User: What chemical problem does the binding site on Sfp, a bacterial 4'-phosphopantetheinyl transferase, pose for a 92-residue minibinder?

Target sequence: MIDCTVWWAAPLPATADRLALLAPEEVDRYQAYRKDEDKLRFLTGRVLAKTVSGERLGRSPGSIELDATCEDCGKPHGPPRVPGAEFRFSISHSGDWIGLAIADAPLGLDVETATRRADDSLIEYALNDDERAALNGLTPDQRAEAFFTYWTRKEALMKATGRGLKIPLQALTLSPFGEPARLVHSGDAALTPEGTRMADLNPGTGYRAAVAILTTDEIKVTESVWPA

Starting binder: GVTLKPISPDLKLIREQKLGKSYYLILERDVDYDDENKDNQYLVFVKKDSVSVFSRSKKLLYESPLKGKANVKFTDEDGYDFEFEVENKDAN

Here is the predicted structure of the unmutated complex.
């Protein structure tokens, strides 16, 4: 059994205490955002990551240093982690939500605002023939709901590998959008149905979200609003 | 095949995938500071006779017919302007 906790936070105000949690390079990243709302999303993600990681390690959030080194280029824009920790986390934000999923296995989290209709080109990009056939006969609103359900599930799988965009989305075949999330087939060796677990998440009306965990164990997913 | 040449100096092509007769490309704005949210990336779809650009929030940023070759100029959701050249040599 792998326990996965998912935290949902609204953007937090940039108080002195919260800003003090940022390492010098994270201050640089915070300042580099053009829009205040993006600054607050970044800050909120870091506050959440350091607080939750600190709780797991019995350490104050201010003592937590994250390594965001990108495996592909060496720059500090990769998925952040606590060096040496057995747990992993994944951060995603969309609209008014910042999400963090944490577990003792590689994982990916994706959240999307799902209030617009999905362009047919996006559906063609993300869904293979079998998955697109499941959209036949749906209304435009139902097609959009299905698209964002598949999209968040596939993005979570991609993020869980740490390799992101190297896996074509059509190479992944998922369970139908109305059924529990499951990887049925993968055309890429980085992902197997037997080695993955998935869950749809519920951040609220107008959103779709999913988590994917690389494990052969059963998973238990708990969602909470942060702070509690 | 398809060739895509970024014109804007802070834009780069990071991935190209061919699925059937269509090409799905990813452009990235060269920034030092982005994490898993990928707000600095754009999806470019090159089809037989069209090219389109989407943001990672799935908003259509640009669309035009493509008669072999085009110069594409688009503005992202943050107001950054970009330019690239694209040619689809598979188009009839």
């Amino acid at each position: 059994m792998i326990d996965c906790t998912v935290w949902w936070a609204a953007p937090l105000p940039a108080t002195a205490d919260r800003l003090a949690l940022l390492a010098p390079e994270e201050v640089d990243r915070y300042q580099a955002y053009r829009k205040d709302e993006d600054k607050l999303r970044f800050l909120t993600g870091r506050v959440l990551a350091k607080t939750v990681s600190g709780e797991r390690l019995g350490r104050s959030p201010g003592s937590i240093e994250l390594d965001a080194t990108c495996e592909d280029c060496g720059k500090p824009h990769g998925p952040p982690r606590v060096p040496g920790a057995e747990f992993r986390f994944s951060i995603s934000h969309s609209g008014d939500w910042i999400g963090l999923a944490i577990a003792d296995a590689p994982l990916g989290l994706d959240v999307e605002t799902a209030t617009r209709r999905a362009d047919d080109s996006l559906i063609e990009y993300a869904l293979n023939d079998d998955e697109r056939a499941a959209l036949n006969g749906l209304t435009p609103d139902q097609r959009a709901e299905a698209f964002f359900t598949y999209w968040t599930r596939k993005e979570a799988l991609m993020k869980a590998t740490g390799r992101g965009l190297k896996i074509p989305l059509q190479a992944l075949t998922l369970s139908p959008f109305g059924e529990p999330a499951r990887l049925v087939h993968s055309g890429d060796a980085a992902l197997t149905p037997e080695g993955t677990r998935m869950a749809d998440l519920n951040p609220g009306t107008g959103y779709r979200a999913a988590v994917a965990i690389l494990t052969t164990d059963e998973i238990k997913v708990t969602e909470s609003v942060w702070p509690a | 095949g398809v060739t895509l040449k970024p014109i804007s100096p802070d834009l780069k092509l990071i991935r190209e995938q061919k699925l059937g007769k269509s090409y799905y490309l990813i452009l990235e704005r060269d920034v030092d500071y982005d994490d898993e949210n990928k707000d600095n990336q754009y999806l470019v779809f090159v089809k037989k006779d069209s090219v389109s650009v989407f943001s990672r929030s799935k908003k259509l940023l640009y669309e035009s017919p493509l008669k072999g070759k085009a110069n594409v100029k688009f503005t992202d959701e943050d107001g950054y302007d970009f330019e690239f050249e694209v040619e689809n040599k598979d188009a009839n």

Reply: The site mixes aromatic and aliphatic surfaces with charges of both signs, spread over helices, strands and loops. A binder has to cover the oily parts while giving buried polar groups partners to replace water. All structures and binding outcomes here come from computational prediction, not measurement. Each design is built on, and compared with, the best so far, called the baseline.

User: What does Ile26→Val do in the binder?

Reply: Predicted binding is essentially unchanged, and the starting design remains the baseline. Either side chain on strand 3 only grazes target Tyr125, so the missing methyl group probably matters little.

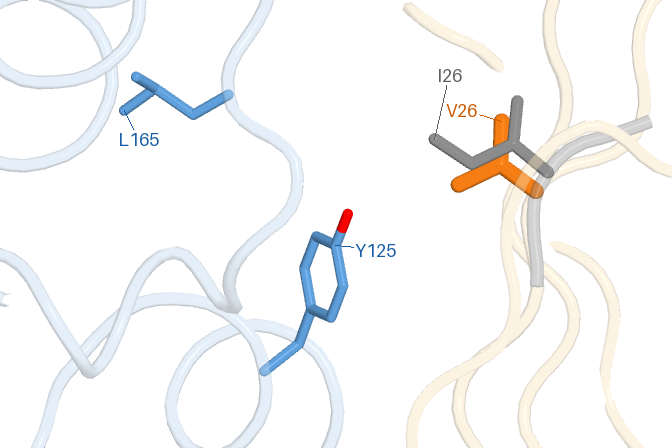
Ile26→Val near target Tyr125 and Leu165, with the old side chain gray, the new one orange and target residues blue. Each close-up shows one of several predicted models, with close polar atoms joined by dashes; some don't hold up in repeat predictions, and the text doesn't count them.

User: And Phe45→Tyr?

Reply: This design is predicted to bind more weakly, so Phe45 stays. From strand 4, phenylalanine lies against target Ser121, Leu122 and Tyr125. Tyrosine hydrogen-bonds to target Glu124 but packs only against Ser121, and binder Lys47 loses its bond to that serine. Satisfying the hydroxyl may pull the ring off the hydrophobic surface.

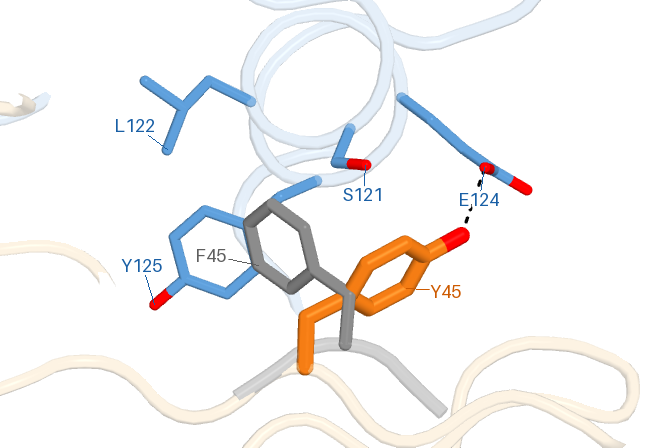
Phe45→Tyr with target Ser121, Leu122, Glu124 and Tyr125.

User: How does Lys58→Tyr fare?

Reply: It underperforms in silico and is dropped. This loop lysine forms a salt bridge with target Glu112 and rests its hydrocarbon stem in a pocket of target Leu122, Phe147, Phe148 and Trp151. Tyrosine hydrogen-bonds to Trp151 but loses the bridge and the Phe147 contact, perhaps because its ring fits awkwardly.

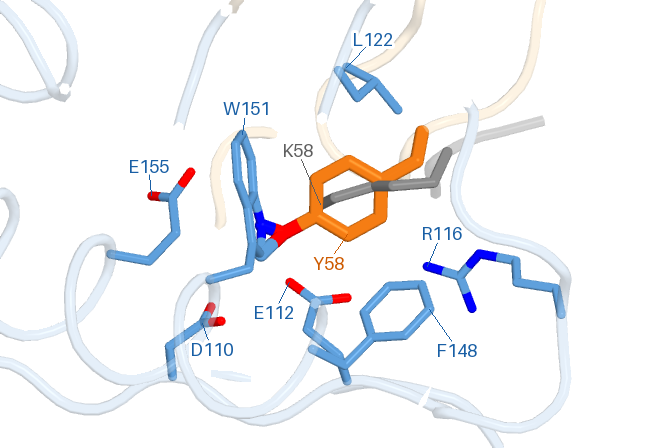
Lys58→Tyr with target Glu112, Leu122, Phe148 and Trp151.

User: What about Gln41→Ile, Lys58→Trp and Tyr80→Ser together?

Reply: Predicted binding is reduced, and none is kept. Ile41 on strand 4 gains contact with target Leu165, Trp58 occupies the pocket without the salt bridge, and Ser80 on strand 8 gives up most of tyrosine's packing against target Arg34. Contacts with target Arg29 and His93 also disappear, and no single mutation can be blamed.

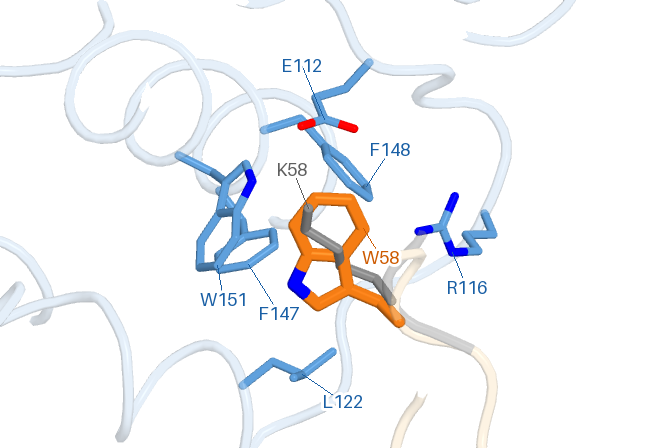
Lys58→Trp with target Leu122, Phe147, Phe148 and Trp151.

User: And Ile26→Glu, Asn37→Gln and Phe45→Trp?

Reply: The combination is far less likely to bind, by the model, so the baseline stands. Glu26 reaches target Leu165, but loop residue Gln37 merely touches target His93, where asparagine hydrogen-bonds to both backbone and side chain. Trp45 loses target Leu122 and Tyr125. Weakening separate regions at once may explain the large drop.

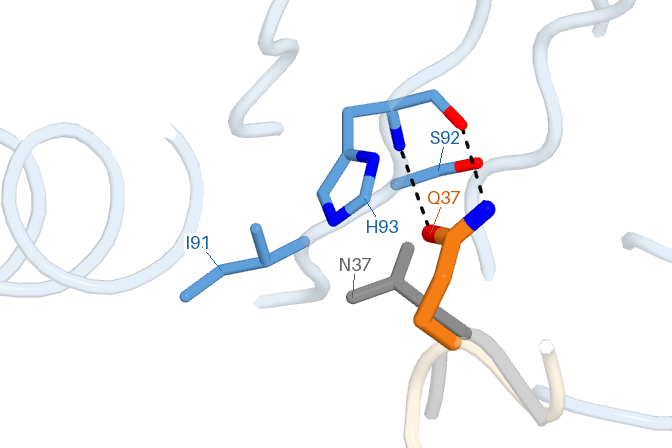
Asn37→Gln with target Ile91, Ser92 and His93.

User: What does Asn37→Asp do alone?

Reply: It is predicted to be harmless, though it is not carried forward. Aspartate keeps the bond to the backbone of target His93 and trades that residue's side chain for contact with target Ser92 and a salt bridge to Lys159. The exchange appears roughly even.

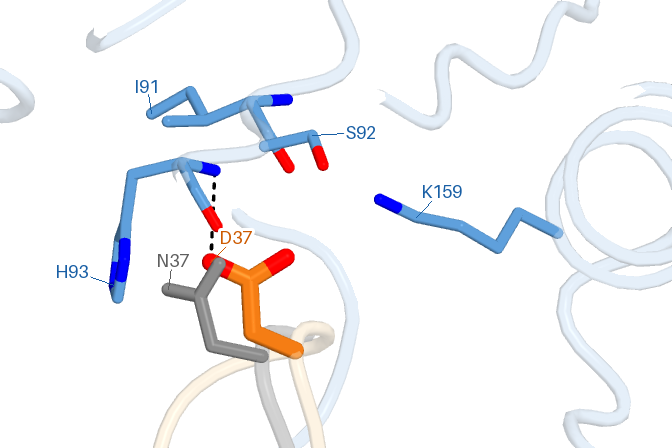
Asn37→Asp with target Ser92, His93 and Lys159.

User: How about Lys47→Asn?

Reply: The design performs about equally in silico, and Lys47 stays. This loop position loses a hydrogen bond to target Ser121 and a salt bridge to Glu124, with no lasting replacement. Those interactions may be worth little because water competes for them.

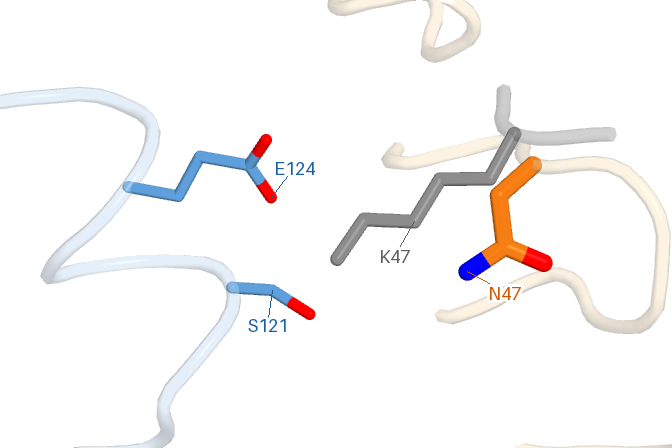
Lys47→Asn with target Ser121 and Glu124.

User: And Phe45→Met?

Reply: That mutation is predicted to be harmful and is set aside. Methionine still touches target Ser121 and Leu122 but misses Tyr125, suggesting that hydrophobicity without phenylalanine's shape is insufficient.

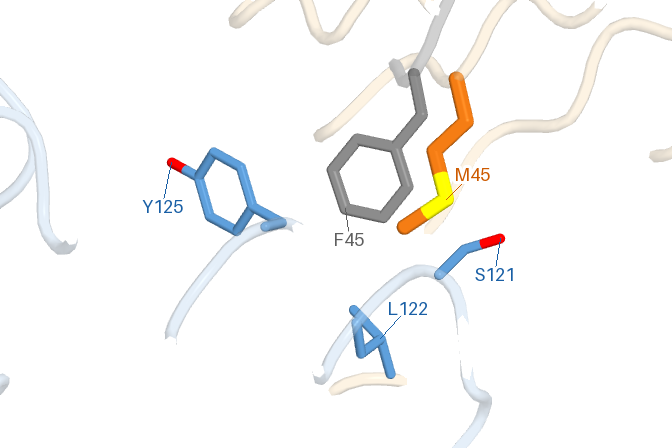
Phe45→Met with target Ser121, Leu122 and Tyr125.

User: What happens with Asp34→Tyr?

Reply: The design is predicted to bind more tightly and becomes the baseline. This loop position keeps its backbone hydrogen bond to target Arg29, while the new ring lies along target His77, Gly78, Pro79 and Pro80. Glycine and proline offer surfaces well suited to a flat ring, which plausibly explains the gain. Nearby, binder Glu36 adds contacts with target Ile91 and Lys159.

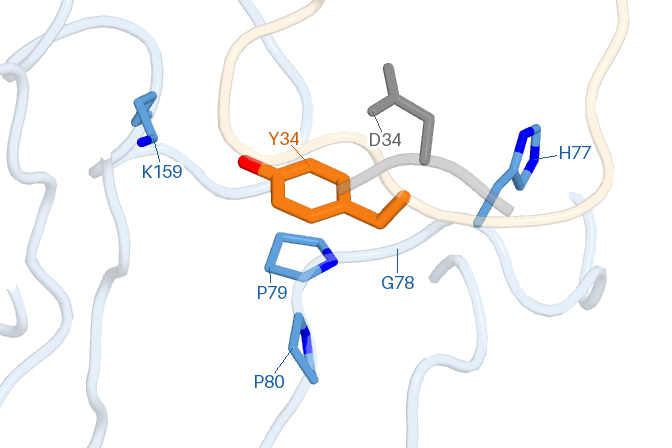
Asp34→Tyr with target His77, Gly78, Pro79 and Pro80, the old binder overlaid on the new pose.

User: And Lys58→Pro?

Reply: Predicted binding is improved, so Pro58 joins Tyr34 in the baseline. Proline gives up the salt bridge to target Glu112, keeps the packing against Leu122, Phe147, Phe148 and Trp151, and adds a backbone hydrogen bond to target Arg116. Binder Arg56 and Tyr80 also gain hydrogen bonds. A compact ring may fit the pocket while stiffening the loop, and the lost bridge alone seems not to explain the aromatic designs at this position.

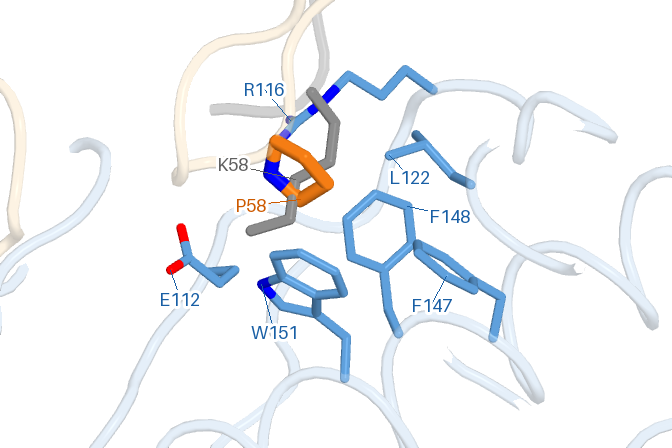
Lys58→Pro with target Arg116, Leu122, Phe147, Phe148 and Trp151.

User: What about Tyr24→Ala, Ile26→Glu and Asp78→Gln?

Reply: This design outperforms the baseline in silico, and all three mutations carry forward. On strand 3, Ala24 loses tyrosine's contacts with target Glu124 but still touches Tyr125, to which Glu26 now hydrogen-bonds. Binder Leu19 shifts from target Gln170 onto that same patch. Loop residue Gln78 removes a negative charge beside target Asp38 and rests against target Tyr33. Relieved repulsion may contribute, but the credit cannot be divided.

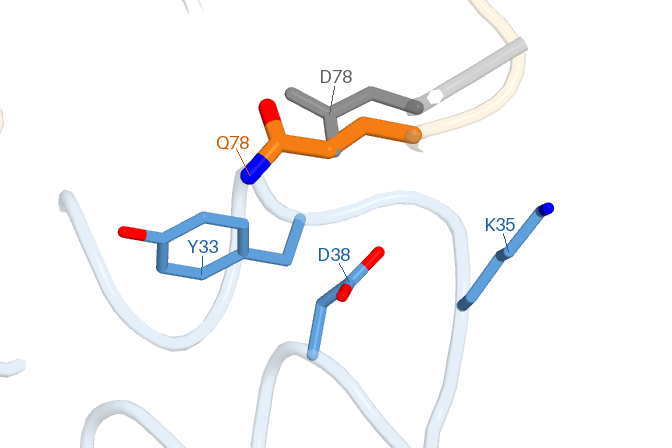
Asp78→Gln with target Tyr33, Lys35 and Asp38.

User: How does Tyr34→Phe compare?

Reply: It is about as likely to bind, by the model, and Tyr34 stays. Phenylalanine covers the same target stretch, His77 to Pro80, so the hydroxyl seems dispensable.

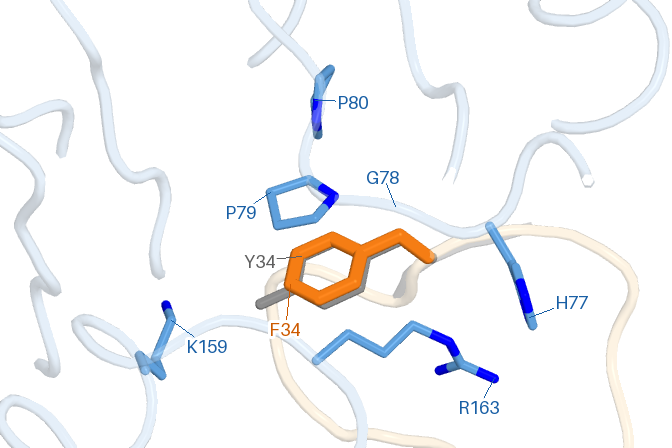
Tyr34→Phe with target His77, Gly78, Pro79 and Pro80.

User: And Ile14→Lys, Lys38→Tyr and Leu66→Tyr?

Reply: Together they are predicted to be harmless, leaving the baseline as it is. Binder positions 14 and 66 have no persistent target contact before or after. Loop residue 38 exchanges a salt bridge with target Glu155 for packing against Met158, still touching Lys159, and these changes may offset each other.

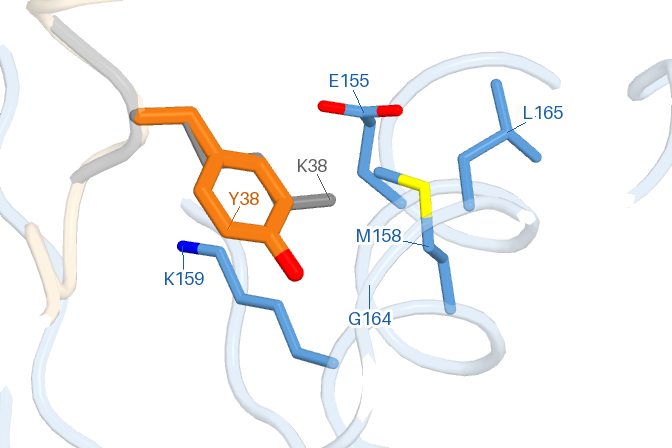
Lys38→Tyr with target Glu155, Met158 and Lys159.

User: What does Glu36→Trp do?

Reply: Predicted binding is sharply reduced, so Glu36 remains. This loop glutamate pairs with target Arg29 and Arg46 and sits against Ile91. With tryptophan the binder shifts: the new ring meets target Tyr125 and Leu165, while binder Leu19 and Ala24 lose their hold on Tyr125. A bulky neutral group probably cannot occupy the carboxylate's positively charged niche.

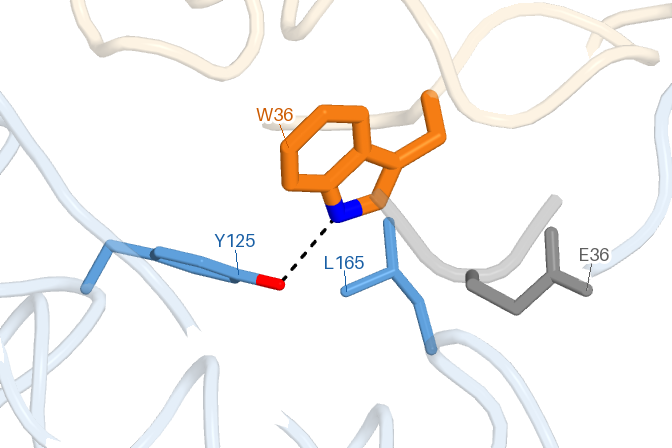
Glu36→Trp with target Tyr125 and Leu165, the old binder overlaid on the new pose.

User: And Tyr34→Trp?

Reply: It roughly matches the baseline in silico and is not adopted. Tryptophan keeps target Gly78, Pro79 and Pro80 and swaps His77 for Gly162. This surface appears to accept rings of different sizes.

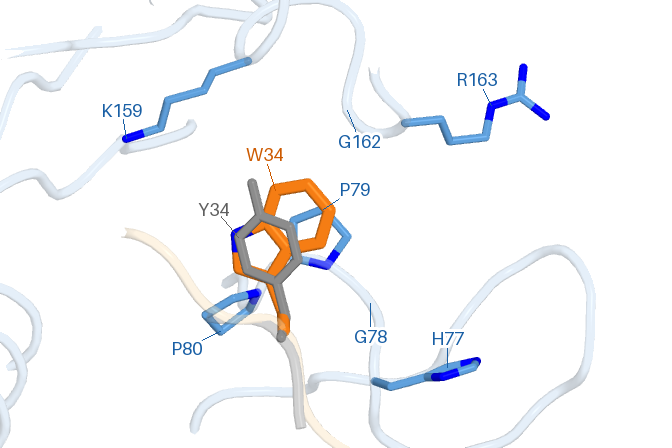
Tyr34→Trp with target Gly78, Pro79, Pro80 and Gly162.

User: How about Arg15→Met, Leu43→Tyr and Lys47→Met?

Reply: The design is predicted to bind more weakly and is dropped. Met15 on strand 2 cannot make arginine's hydrogen bonds to the backbone of target Leu165 and Lys166, and Met47 loses the bond to target Ser121. Tyr43 on strand 4 keeps target Tyr125 and adds Trp151 packing and a Glu155 hydrogen bond. Since position 47 tolerates asparagine, losing Arg15 or crowding position 43 seems the likelier cause, though neither is isolated.

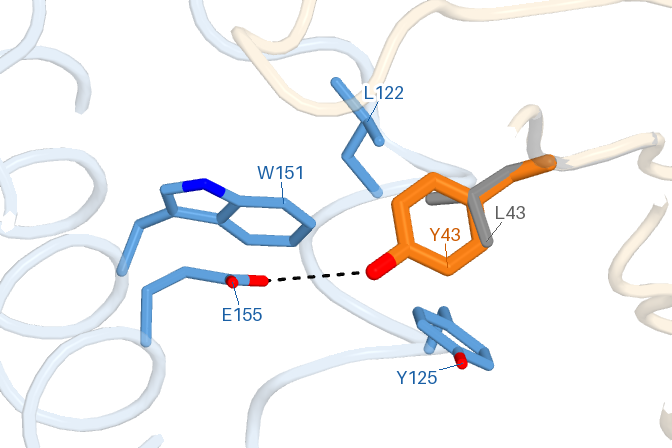
Leu43→Tyr with target Tyr125, Trp151 and Glu155.

User: And Leu43→Ser, Phe45→Glu and Arg56→Glu?

Reply: These are predicted to be very harmful together, and the baseline holds. Loop residue Arg56 bridges to target Glu155 and engages Tyr125 and Trp151, whereas Glu56 puts a like charge beside Glu155. Glu45 does the same beside target Glu124 and loses Ser121 and Leu122. Ser43 still touches target Tyr125, and both Ser43 and Glu56 find a partner in target Lys166, but repulsion and lost packing probably outweigh that.

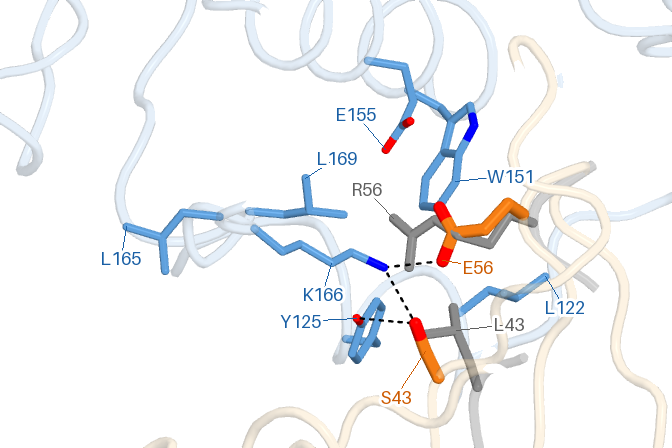
Arg56→Glu and Leu43→Ser with target Tyr125, Trp151, Glu155 and Lys166.

User: What about Tyr80→Asn?

Reply: Predicted binding is about the same, and Tyr80 stays. Tyrosine lies against target Arg34 and hydrogen-bonds to the backbone of target Ala32. Asparagine instead bonds to Arg34, which may compensate.

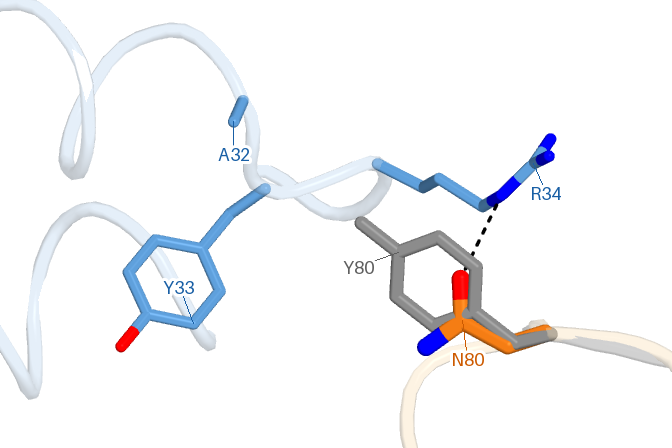
Tyr80→Asn with target Ala32, Tyr33 and Arg34.

User: Which design is best overall, and what does this target want?

Reply: The best carries Tyr24→Ala, Ile26→Glu, Asp34→Tyr, Lys58→Pro and Asp78→Gln. It far outperforms the start in silico, with a confidently predicted interface.

Final binder: GVTLKPISPDLKLIREQKLGKSYALELERDVDYYDENKDNQYLVFVKKDSVSVFSRSPKLLYESPLKGKANVKFTDEQGYDFEFEVENKDAN

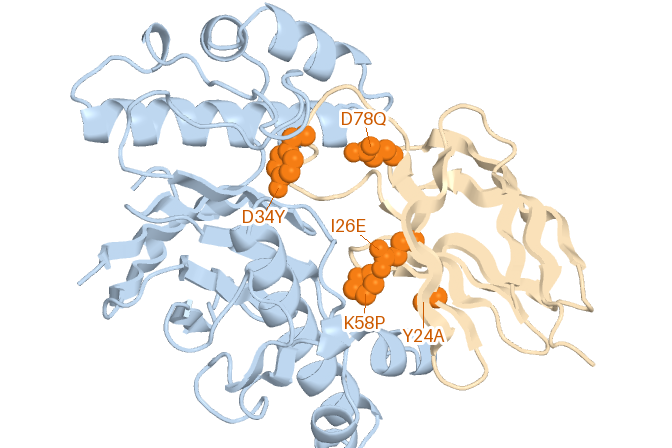
The final complex, with the target pale blue, the binder pale orange and side chains that differ from the start as orange spheres.

The predictions favor hydrophobic side chains matched in shape to each patch. Binder position 34 suits tyrosine, phenylalanine or tryptophan against the target loop around Pro79. Position 45 prefers phenylalanine spanning target Ser121, Leu122 and Tyr125, over tyrosine or methionine. Position 58 favors compact proline in the pocket beside target Trp151.

Among polar positions, they favor binder Glu36 facing target Arg29 and Arg46, and asparagine or aspartate at 37 bonding to the backbone of target His93. Less certainly, because the evidence comes from combined mutations, they support binder Arg15, Leu43 and Arg56, along with Ala24, Glu26 and neutral Gln78. Binder positions 47 and 80 tolerate asparagine.

The predictions argue against bulky aromatics at binder positions 36 and 58 and, more tentatively, against acidic side chains beside target Asp38, Glu124 or Glu155.